# Reading an antibody interface with a YozE SAM-like domain

Target sequence: MELTFKAWLLKQMERQDAIGKLAQIMTKLEPAYVPRRNNDEHKKWADIITRHGELVHVLAFNQAWREYQTAKEATSAAAPA

Starting antibody Fv: VH: QVQLVQSGAEVKKPGSSVKVSCKASGGSVRNFFISWVRQAPGQGLEWMGWIFPSYGIINYAQKFQGRVIITADESSNTAYMELNSLKSEDTAVYYCAKIDVGGLDSPDGDYHNAIDIWGQGTMVTVSS VL: DIVLTQTPLSLPVSLGDQASISCRSSQSLVTLSGNTYLHWYLQKPGQSPKLLIYKVSNRYSGVPDRFSGSGSGTDFTLKISRVEAEDLGVYFCSQFPAPSQLTFGAGTKLELK

The predicted pose of the binder on its target:
């Protein structure tokens, strides 16, 4: 099972920067709003953050997505074949 | 210093469309939240929508959903607002405006979501 | 939809007067993160609006200290301690708690008696 954005972001909750703030509001979202695992993860999270977050969270999402992509690639490269 | 310069006044017939341009300088439109706000003569301000071009994210006010198209062209550093199926009540000054989120891009580090830079406005008159 | 109600709609003053403008919201403006994105703008005749106060009480850069904002929850006030001629125009409150929810009050015209 690949690292998901939600799983990665929840590990960021203690950060003192904008990504930490984004992680913290994830815990306040109603479960029905949180995207399920499927294709098009980036678009689904962008839609949720623009509907239910604040503008600081929209800005933080771009940076968070880039860090998640790096972490996701490192996880995949380390996985046994 | 960021500036927003809008296209000139337009006179339109009911049922037609208008496309207003908003050219940014002092920064890249790619990195701005650009909002469109209109003001009918003698009336208050009404939000229409915003775009954040870096992510391709667009958010429309419910009243205008289906009639307004907001776009940005990064090569010309210009945002656009197109309003379709014009009616006489669409007669207004149309502003483009930069939303300042603060914190991430602000030297004071204070998040606020306020509009800090406004274009000069574009008068659109819809008459028979 | 959140409705912002400004009172009064017209406020005649003499130069040097104190002025007070009210903005009341139909719902609390406190967001999930605990912020209150209630802002005040001034539109002088023939000009675009300009930002005066952001997040209830913070003066924007270059705004004189005779302007102050206060309030919480649903009730907000803009005060001018001593009105000057350059302060005349229409004052708008606005709120922006979420990306899809930017609204403005109807405006308060500050004008000479």

The target is a YozE SAM-like domain-containing protein from an Anaerolineales bacterium. The site centres on helical Leu55, Val56, Val58 and Leu59, beside a loop carrying Gly53 and Glu54. At the start, the heavy chain covers most of this hydrophobic patch, while the light chain hydrogen-bonds to Glu54.

Every structure here, and every judgment of whether binding rises, falls or holds, is computed rather than measured. Each mutant is compared with the template, the best design so far. Numbering is sequential along each chain, and residues without a heavy-chain or light-chain label are the target's.

## Light-chain Ala98 to Ser and Pro99 to Ala

Problem: Do these mutations render the antibody less effective at binding?

Solution: No, it is predicted to be more effective, and the mutant becomes the template. In CDR-L3, light-chain Ala99 gives up proline's contact with Leu55 but forms a backbone hydrogen bond with Gly53. Freeing the amide that proline's ring blocks may help, although light-chain Ser98, which only grazes Gly53, could also contribute.

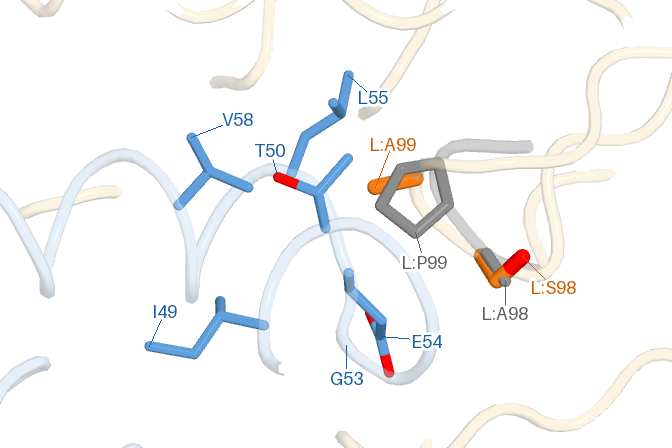
Light-chain Pro99 to Ala and Ala98 to Ser near Thr50, Gly53 and Glu54, with old side chains gray, new ones orange and target residues blue. Dashes in these pictures mark polar contacts in a single prediction; only those that persist from model to model count as bonds in the text.

## Heavy-chain Tyr55 to His and Tyr111 to Arg, light-chain Ser100 to Gly

Problem: Would you expect these mutations to destabilise the complex?

Solution: Yes, it is likely destabilised, so the template stays. Heavy-chain His55 adds a hydrogen bond to Asn62, and heavy-chain Arg111 still touches Val56. However, light-chain Ala99, next to the new glycine, loses its Thr50 contact and its bond with Gly53. A new hydrogen bond need not mean a net gain.

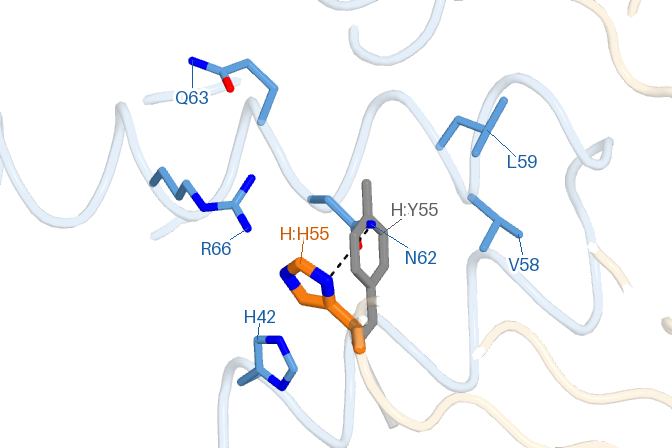
Heavy-chain Tyr55 to His near Val58, Leu59 and Asn62.

## Heavy-chain Phe33 to Tyr and Asn113 to Arg

Problem: Do these mutations make a better or a worse binder?

Solution: A far worse one by prediction, and it is set aside. Both original residues lie against Leu55, and heavy-chain Phe33 also reaches Val58 and Leu59. The mutant cannot be placed reliably on the target. Burying a hydroxyl or a charge against this patch may be costly.

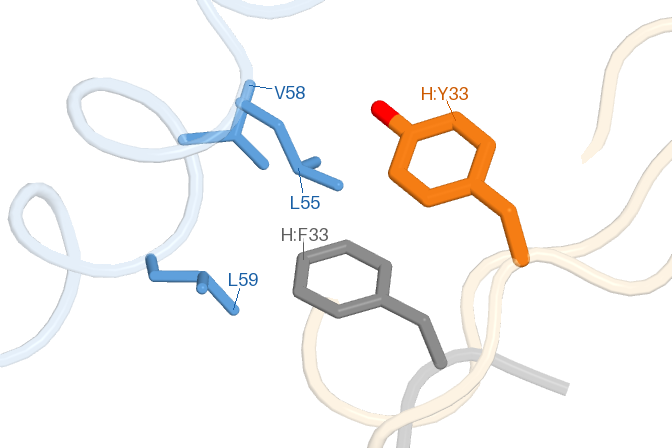
Heavy-chain Phe33 to Tyr beside Leu55, Val58 and Leu59.

## Heavy-chain Asn113 to Gln

Problem: Is binding impaired by this mutation?

Solution: Not at all; predicted binding is enhanced, giving a new template. This CDR-H3 residue keeps its contact with Leu55 and now hydrogen-bonds to that residue's backbone. An extra methylene probably brings the neutral amide within reach. Light-chain Asn35 also gains a hydrogen bond to Glu54.

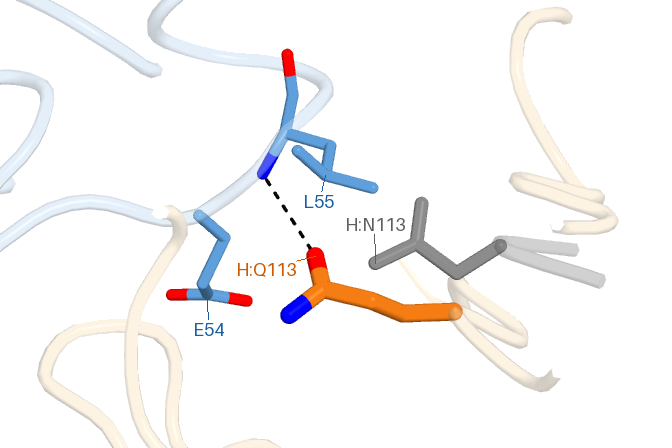
Heavy-chain Asn113 to Gln beside Glu54 and Leu55.

## Heavy-chain Asp108 to Tyr, light-chain Ser33 to Val and Phe96 to Ile

Problem: What are these mutations likely to do to binding?

Solution: Likely diminish it greatly; the template stands. Light-chain Ser33 hydrogen-bonds to Glu54 and His57, whereas valine, lacking a hydroxyl, merely rests against His57. Light-chain Ile96 loses the ring's contact with Leu55, and heavy-chain Tyr108 loses a faint one with Lys21. Any of these could matter.

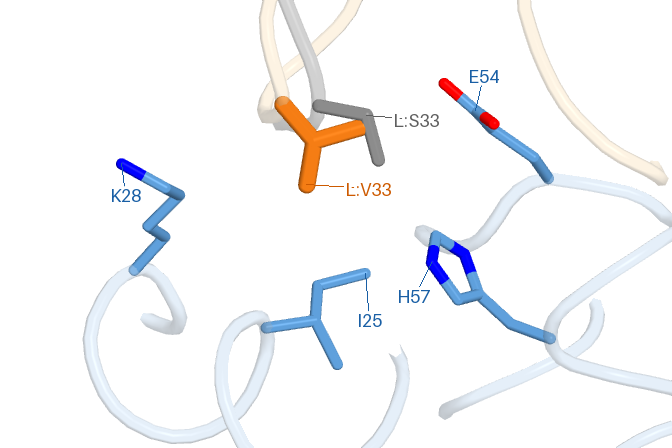
Light-chain Ser33 to Val near Glu54 and His57.

## Heavy-chain Asp105 to Tyr and Tyr111 to Trp

Problem: Do these mutations make the antibody less effective at binding?

Solution: No, more effective in the model, and both are carried forward. Heavy-chain Tyr111 touches only Val56, while the broader tryptophan also reaches Lys21, Glu54 and His57. That coverage is a plausible cause. Heavy-chain position 105 has no lasting contact before or after, but removing its charge may count too.

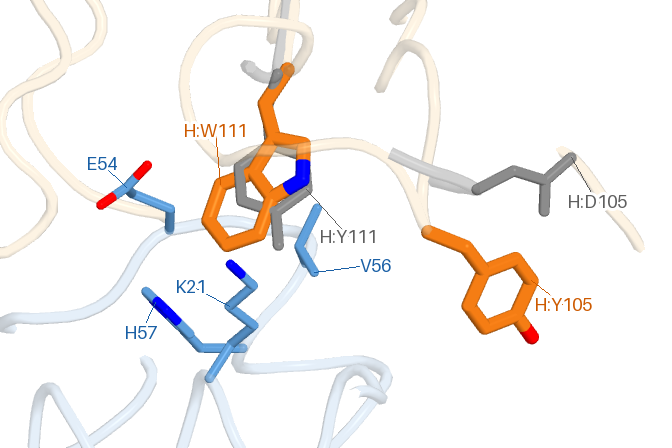
Heavy-chain Tyr111 to Trp and Asp105 to Tyr, shown with Lys21, Glu54, Val56 and His57.

## Heavy-chain Ser54 to Gly

Problem: Would you expect this mutation to destabilise the complex?

Solution: No, stability likely stays about the same, and the template keeps serine. Neither residue at this CDR-H2 position holds a contact with the target, so the hydroxyl appears dispensable.

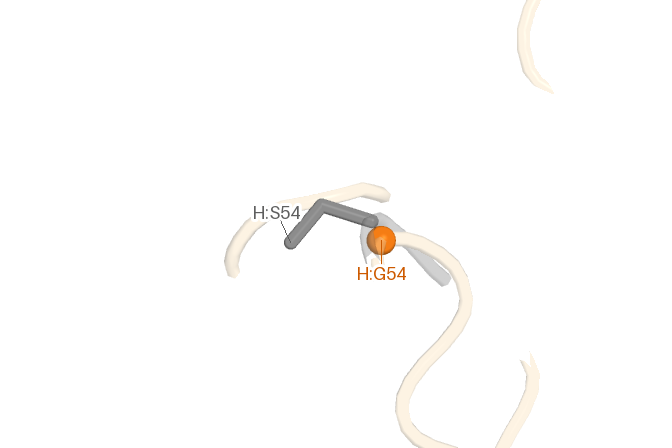
Heavy-chain Ser54 to Gly, with no target residue close enough to draw.

## Heavy-chain Phe33 to Ile, light-chain Leu32 to Met and Ser100 to Asp

Problem: Is the resulting binder better or worse?

Solution: Much worse, as predicted, so the template remains. Heavy-chain Ile33 still meets Leu55 and Leu59. Light-chain Met32 adds Leu29 to its contacts with Ile25 and Lys28 but loses a backbone bond to Lys28. Light-chain Ser100 has by now settled into hydrogen bonds with the Thr50 backbone, and aspartate loses them. A carboxylate cannot donate as a hydroxyl does, which may explain part of the drop.

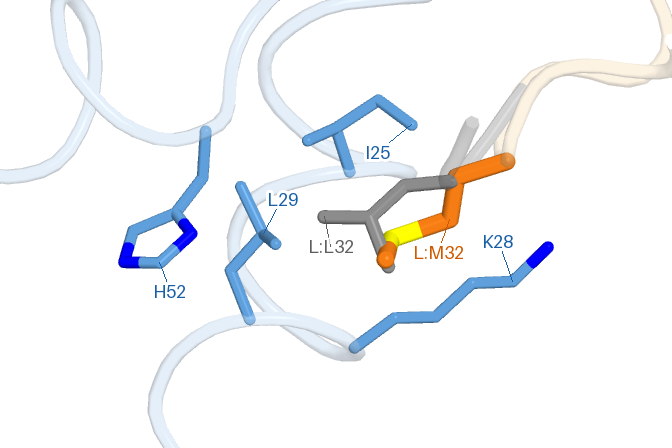
Light-chain Leu32 to Met near Ile25, Lys28 and Leu29.

## Light-chain Thr31 to Arg and Ser98 to Asp

Problem: Is binding impaired by these mutations?

Solution: Yes, predicted binding is severely impaired, and neither is kept. Light-chain Arg31 touches Glu54 but loses threonine's hydrogen bond and forms no salt bridge. Light-chain Asp98 lies against Arg51 without serine's bond to its backbone. Opposite charges seem a poor substitute for short, well-placed hydroxyls.

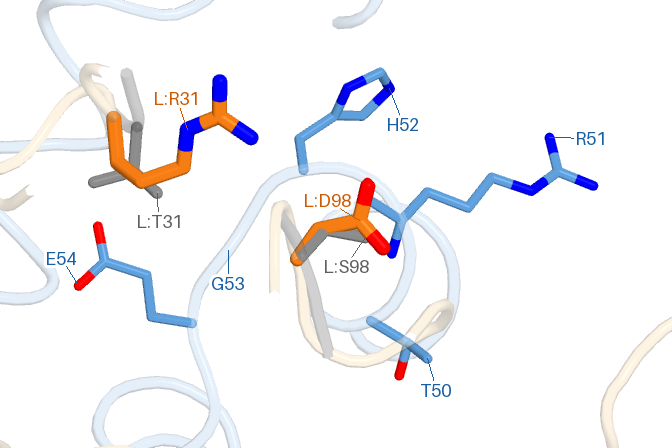
Light-chain Thr31 to Arg and Ser98 to Asp near Arg51, His52 and Glu54.

## Light-chain Ser33 to Thr

Problem: What is this mutation likely to do to binding?

Solution: Likely diminish it, so serine stays. Threonine keeps the side-chain hydrogen bond to Glu54 and presses against that residue, but the backbone bond disappears, as does heavy-chain Trp111's contact with Glu54. This CDR-L1 position may be too tight for a branched side chain, which would also fit the valine mutant.

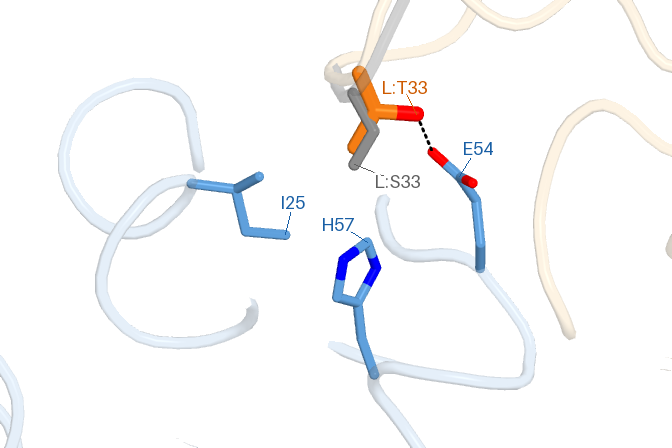
Light-chain Ser33 to Thr near Ile25, Glu54 and His57.

## Heavy-chain Asn59 to Leu, light-chain Leu32 to Phe

Problem: Do these mutations render the antibody less effective at binding?

Solution: Yes, it is predicted to be less effective, and the template holds. Light-chain Phe32 reproduces leucine's contacts with Ile25 and Lys28. Heavy-chain Leu59 sits against Thr50, which asparagine only skims, while light-chain Ala99 loses a backbone bond with Thr50 and light-chain Ser100 loses packing there. The new contact may displace better ones.

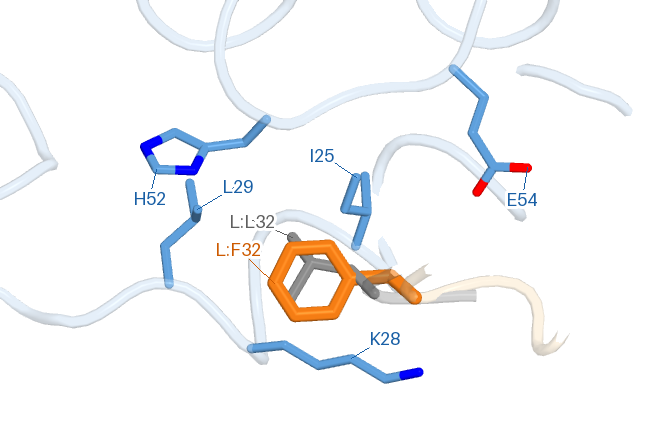
Light-chain Leu32 to Phe near Ile25, Lys28 and Leu29.

## Light-chain Phe96 to Met

Problem: Would you expect this mutation to destabilise the complex?

Solution: Yes, it is likely destabilised, so phenylalanine stays. Methionine still touches Leu55, yet heavy-chain Trp111 loses Glu54 and His57, and light-chain Ala99 loses its backbone bond with Thr50. The rigid ring may brace the interface in a way that methionine and isoleucine do not.

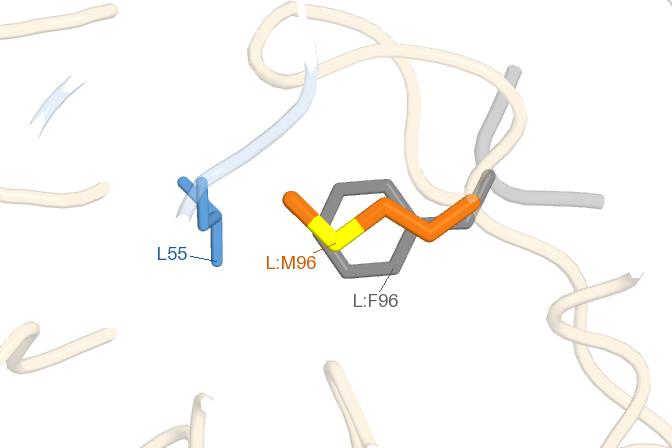
Light-chain Phe96 to Met beside Leu55.

## Heavy-chain Asn59 to Asp

Problem: Does this mutation give a better or a worse binder?

Solution: A far worse predicted binder, which is discarded. Both side chains only brush Thr50. The indirect losses at heavy-chain Trp111 and light-chain Ala99 resemble those in the preceding mutant and do not explain so large a drop. An unpaired charge at the interface edge is one possibility.

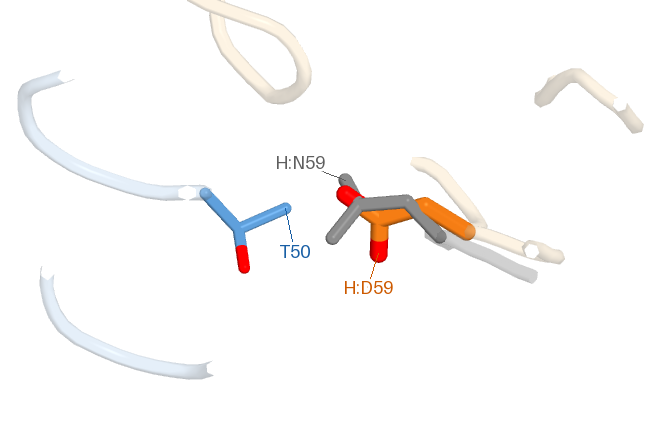
Heavy-chain Asn59 to Asp beside Thr50.

## Heavy-chain Ile58 to Thr, Asp100 to Pro and Tyr105 to Asn

Problem: Is binding impaired by these mutations?

Solution: No, it is predicted to be enhanced, and this mutant becomes the template. None of the old residues holds a target contact, and of the new ones only heavy-chain Asn105 grazes Gln16 and Asp17. The gains lie elsewhere in CDR-H3: heavy-chain Leu104 meets Ala18 and forms a backbone bond with it, and heavy-chain Pro107 reaches Asp17. Heavy-chain Trp111 gives up Lys21 and Glu54. The loop appears to settle differently, perhaps helped by proline's rigidity, though no mutation is tested alone.

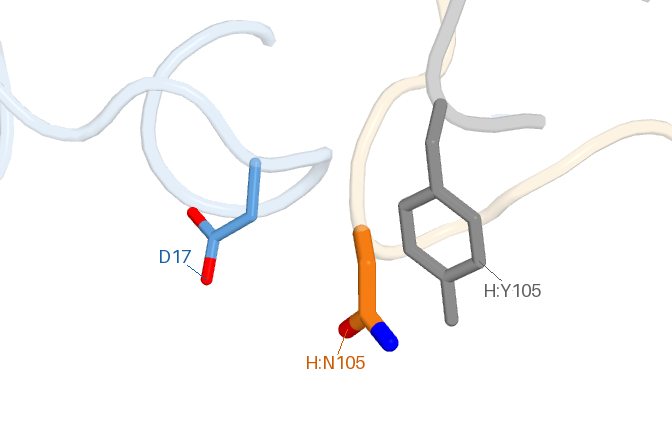
Heavy-chain Tyr105 to Asn near Asp17, with the old binder laid onto the new pose.

## Heavy-chain Leu104 to Phe, Asp108 to Asn and Trp111 to Arg

Problem: What are these mutations likely to do to binding?

Solution: Likely weaken it, leaving the template unchanged. Heavy-chain Phe104 reaches Val56 and Gln63 but loses the backbone bond with Ala18. Heavy-chain Asn108 forfeits aspartate's salt bridge with Lys21, and heavy-chain Arg111 keeps only Val56 where tryptophan also covers Leu55 and Leu59. Both charge pairing and hydrophobic cover seem to suffer.

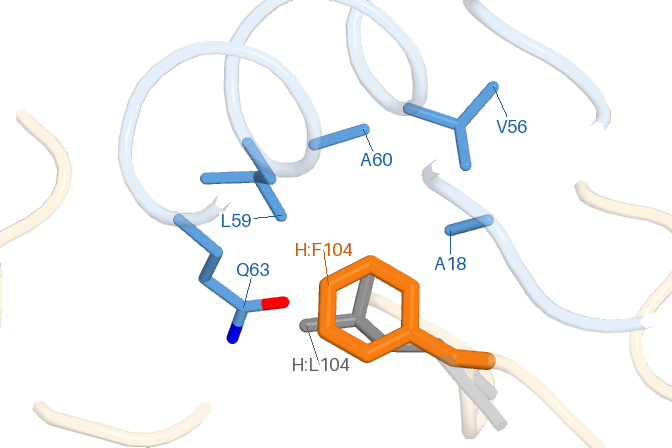
Heavy-chain Leu104 to Phe among Ala18, Val56, Leu59 and Gln63.

## Heavy-chain Leu104 to Tyr, light-chain Ala99 to Val

Problem: Do these mutations make the antibody less effective at binding?

Solution: Yes, less effective by prediction, and neither is retained. Heavy-chain Tyr104 keeps Ala18 but loses Leu59. Light-chain Val99 gains Glu54, Leu55 and Val58, yet it and light-chain Ser100 lose their backbone bonds with Thr50. The added bulk may push CDR-L3 out of register.

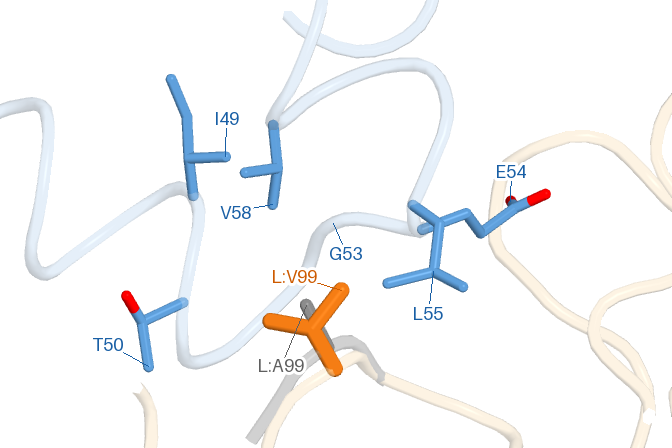
Light-chain Ala99 to Val near Thr50, Glu54, Leu55 and Val58.

## Heavy-chain Phe52 to Pro, light-chain Leu32 to Val and Ser33 to Thr

Problem: Would you expect these mutations to destabilise the complex?

Solution: Yes, it is likely destabilised, and the template stays. Heavy-chain Pro52 loses the ring's contact with Leu59, and heavy-chain Phe33 and Tyr55 also leave that residue, suggesting a disrupted aromatic cluster. Light-chain Val32 preserves leucine's contacts. Light-chain Thr33 here gains a backbone bond to Glu54, so threonine does not simply forbid that bond.

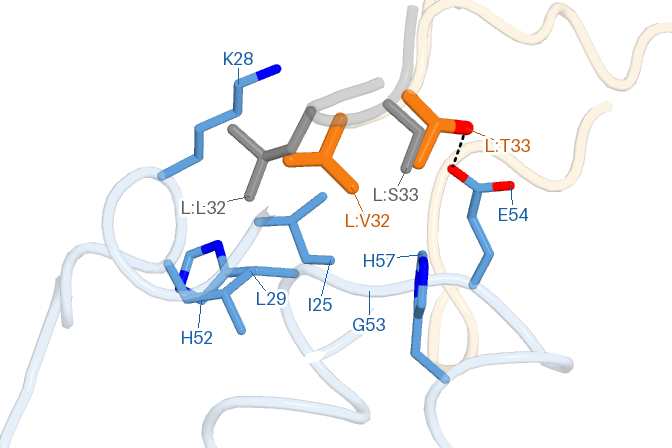
Light-chain Leu32 to Val and Ser33 to Thr near Ile25, Lys28 and Glu54.

## Heavy-chain Leu104 to Lys and Gln113 to Lys

Problem: Do these mutations make a better or a worse binder?

Solution: A far worse one in the prediction, and it is dropped. In the template, heavy-chain Leu104 lies against Ala18 and Leu59, and heavy-chain Gln113 bonds to the Leu55 backbone. The mutant has no dependable modelled position on the target. As with arginine at heavy-chain position 113, charge beside the hydrophobic patch is a plausible cause.

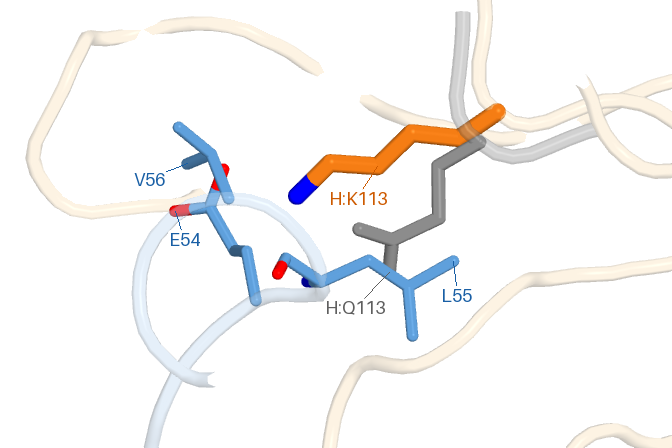
Heavy-chain Gln113 to Lys near Glu54, Leu55 and Val56, with the mutant laid onto the template's pose.

## The resulting design

The best design is: VH: QVQLVQSGAEVKKPGSSVKVSCKASGGSVRNFFISWVRQAPGQGLEWMGWIFPSYGITNYAQKFQGRVIITADESSNTAYMELNSLKSEDTAVYYCAKIPVGGLNSPDGDWHQAIDIWGQGTMVTVSS VL: DIVLTQTPLSLPVSLGDQASISCRSSQSLVTLSGNTYLHWYLQKPGQSPKLLIYKVSNRYSGVPDRFSGSGSGTDFTLKISRVEAEDLGVYFCSQFPSASQLTFGAGTKLELK

It carries light-chain Ser98 and Ala99 with heavy-chain Thr58, Pro100, Asn105, Trp111 and Gln113. Its predicted binding is far better than the start's, and its interface is modelled with confidence.

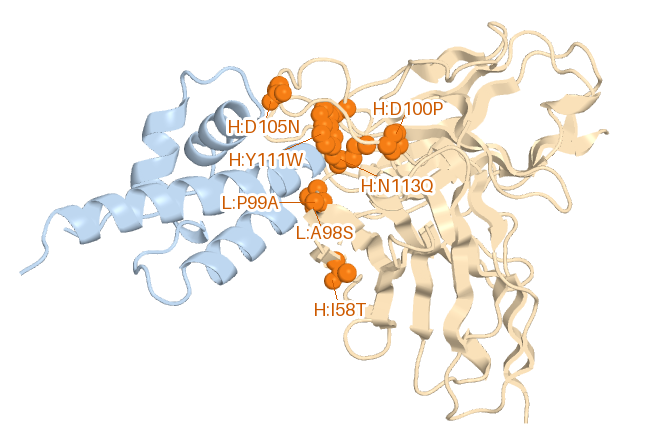
The whole final complex, with the target pale blue, the binder pale orange and side chains that differ from the start as orange spheres.

## What this target asks of a binder

The predictions favor hydrophobic, largely aromatic cover for Leu55, Val56 and Leu59, supplied by heavy-chain Phe33, Trp50, Phe52, Tyr55 and Trp111 and light-chain Phe96. Heavy-chain position 113 does best with glutamine's neutral amide reaching the Leu55 backbone.

Around that core, they favor neutral hydrogen-bond donors for Glu54: light-chain Thr31, Ser33, Asn35 and Tyr37. Small residues at light-chain positions 98 to 100 suit the backbone from Thr50 to Gly53. At the edges, light-chain Leu32 meets Ile25 and Lys28, heavy-chain Leu104 and Pro107 meet Ala18, and heavy-chain Asp108 pairs with Lys21.

The clearest things to avoid, each tested alone, are aspartate at heavy-chain position 59, threonine at light-chain position 33 and methionine at light-chain position 96. With less certainty, since these mutations come in groups, the predictions also disfavor positive charge beside the hydrophobic patch and added bulk or acidic side chains at the tip of CDR-L3.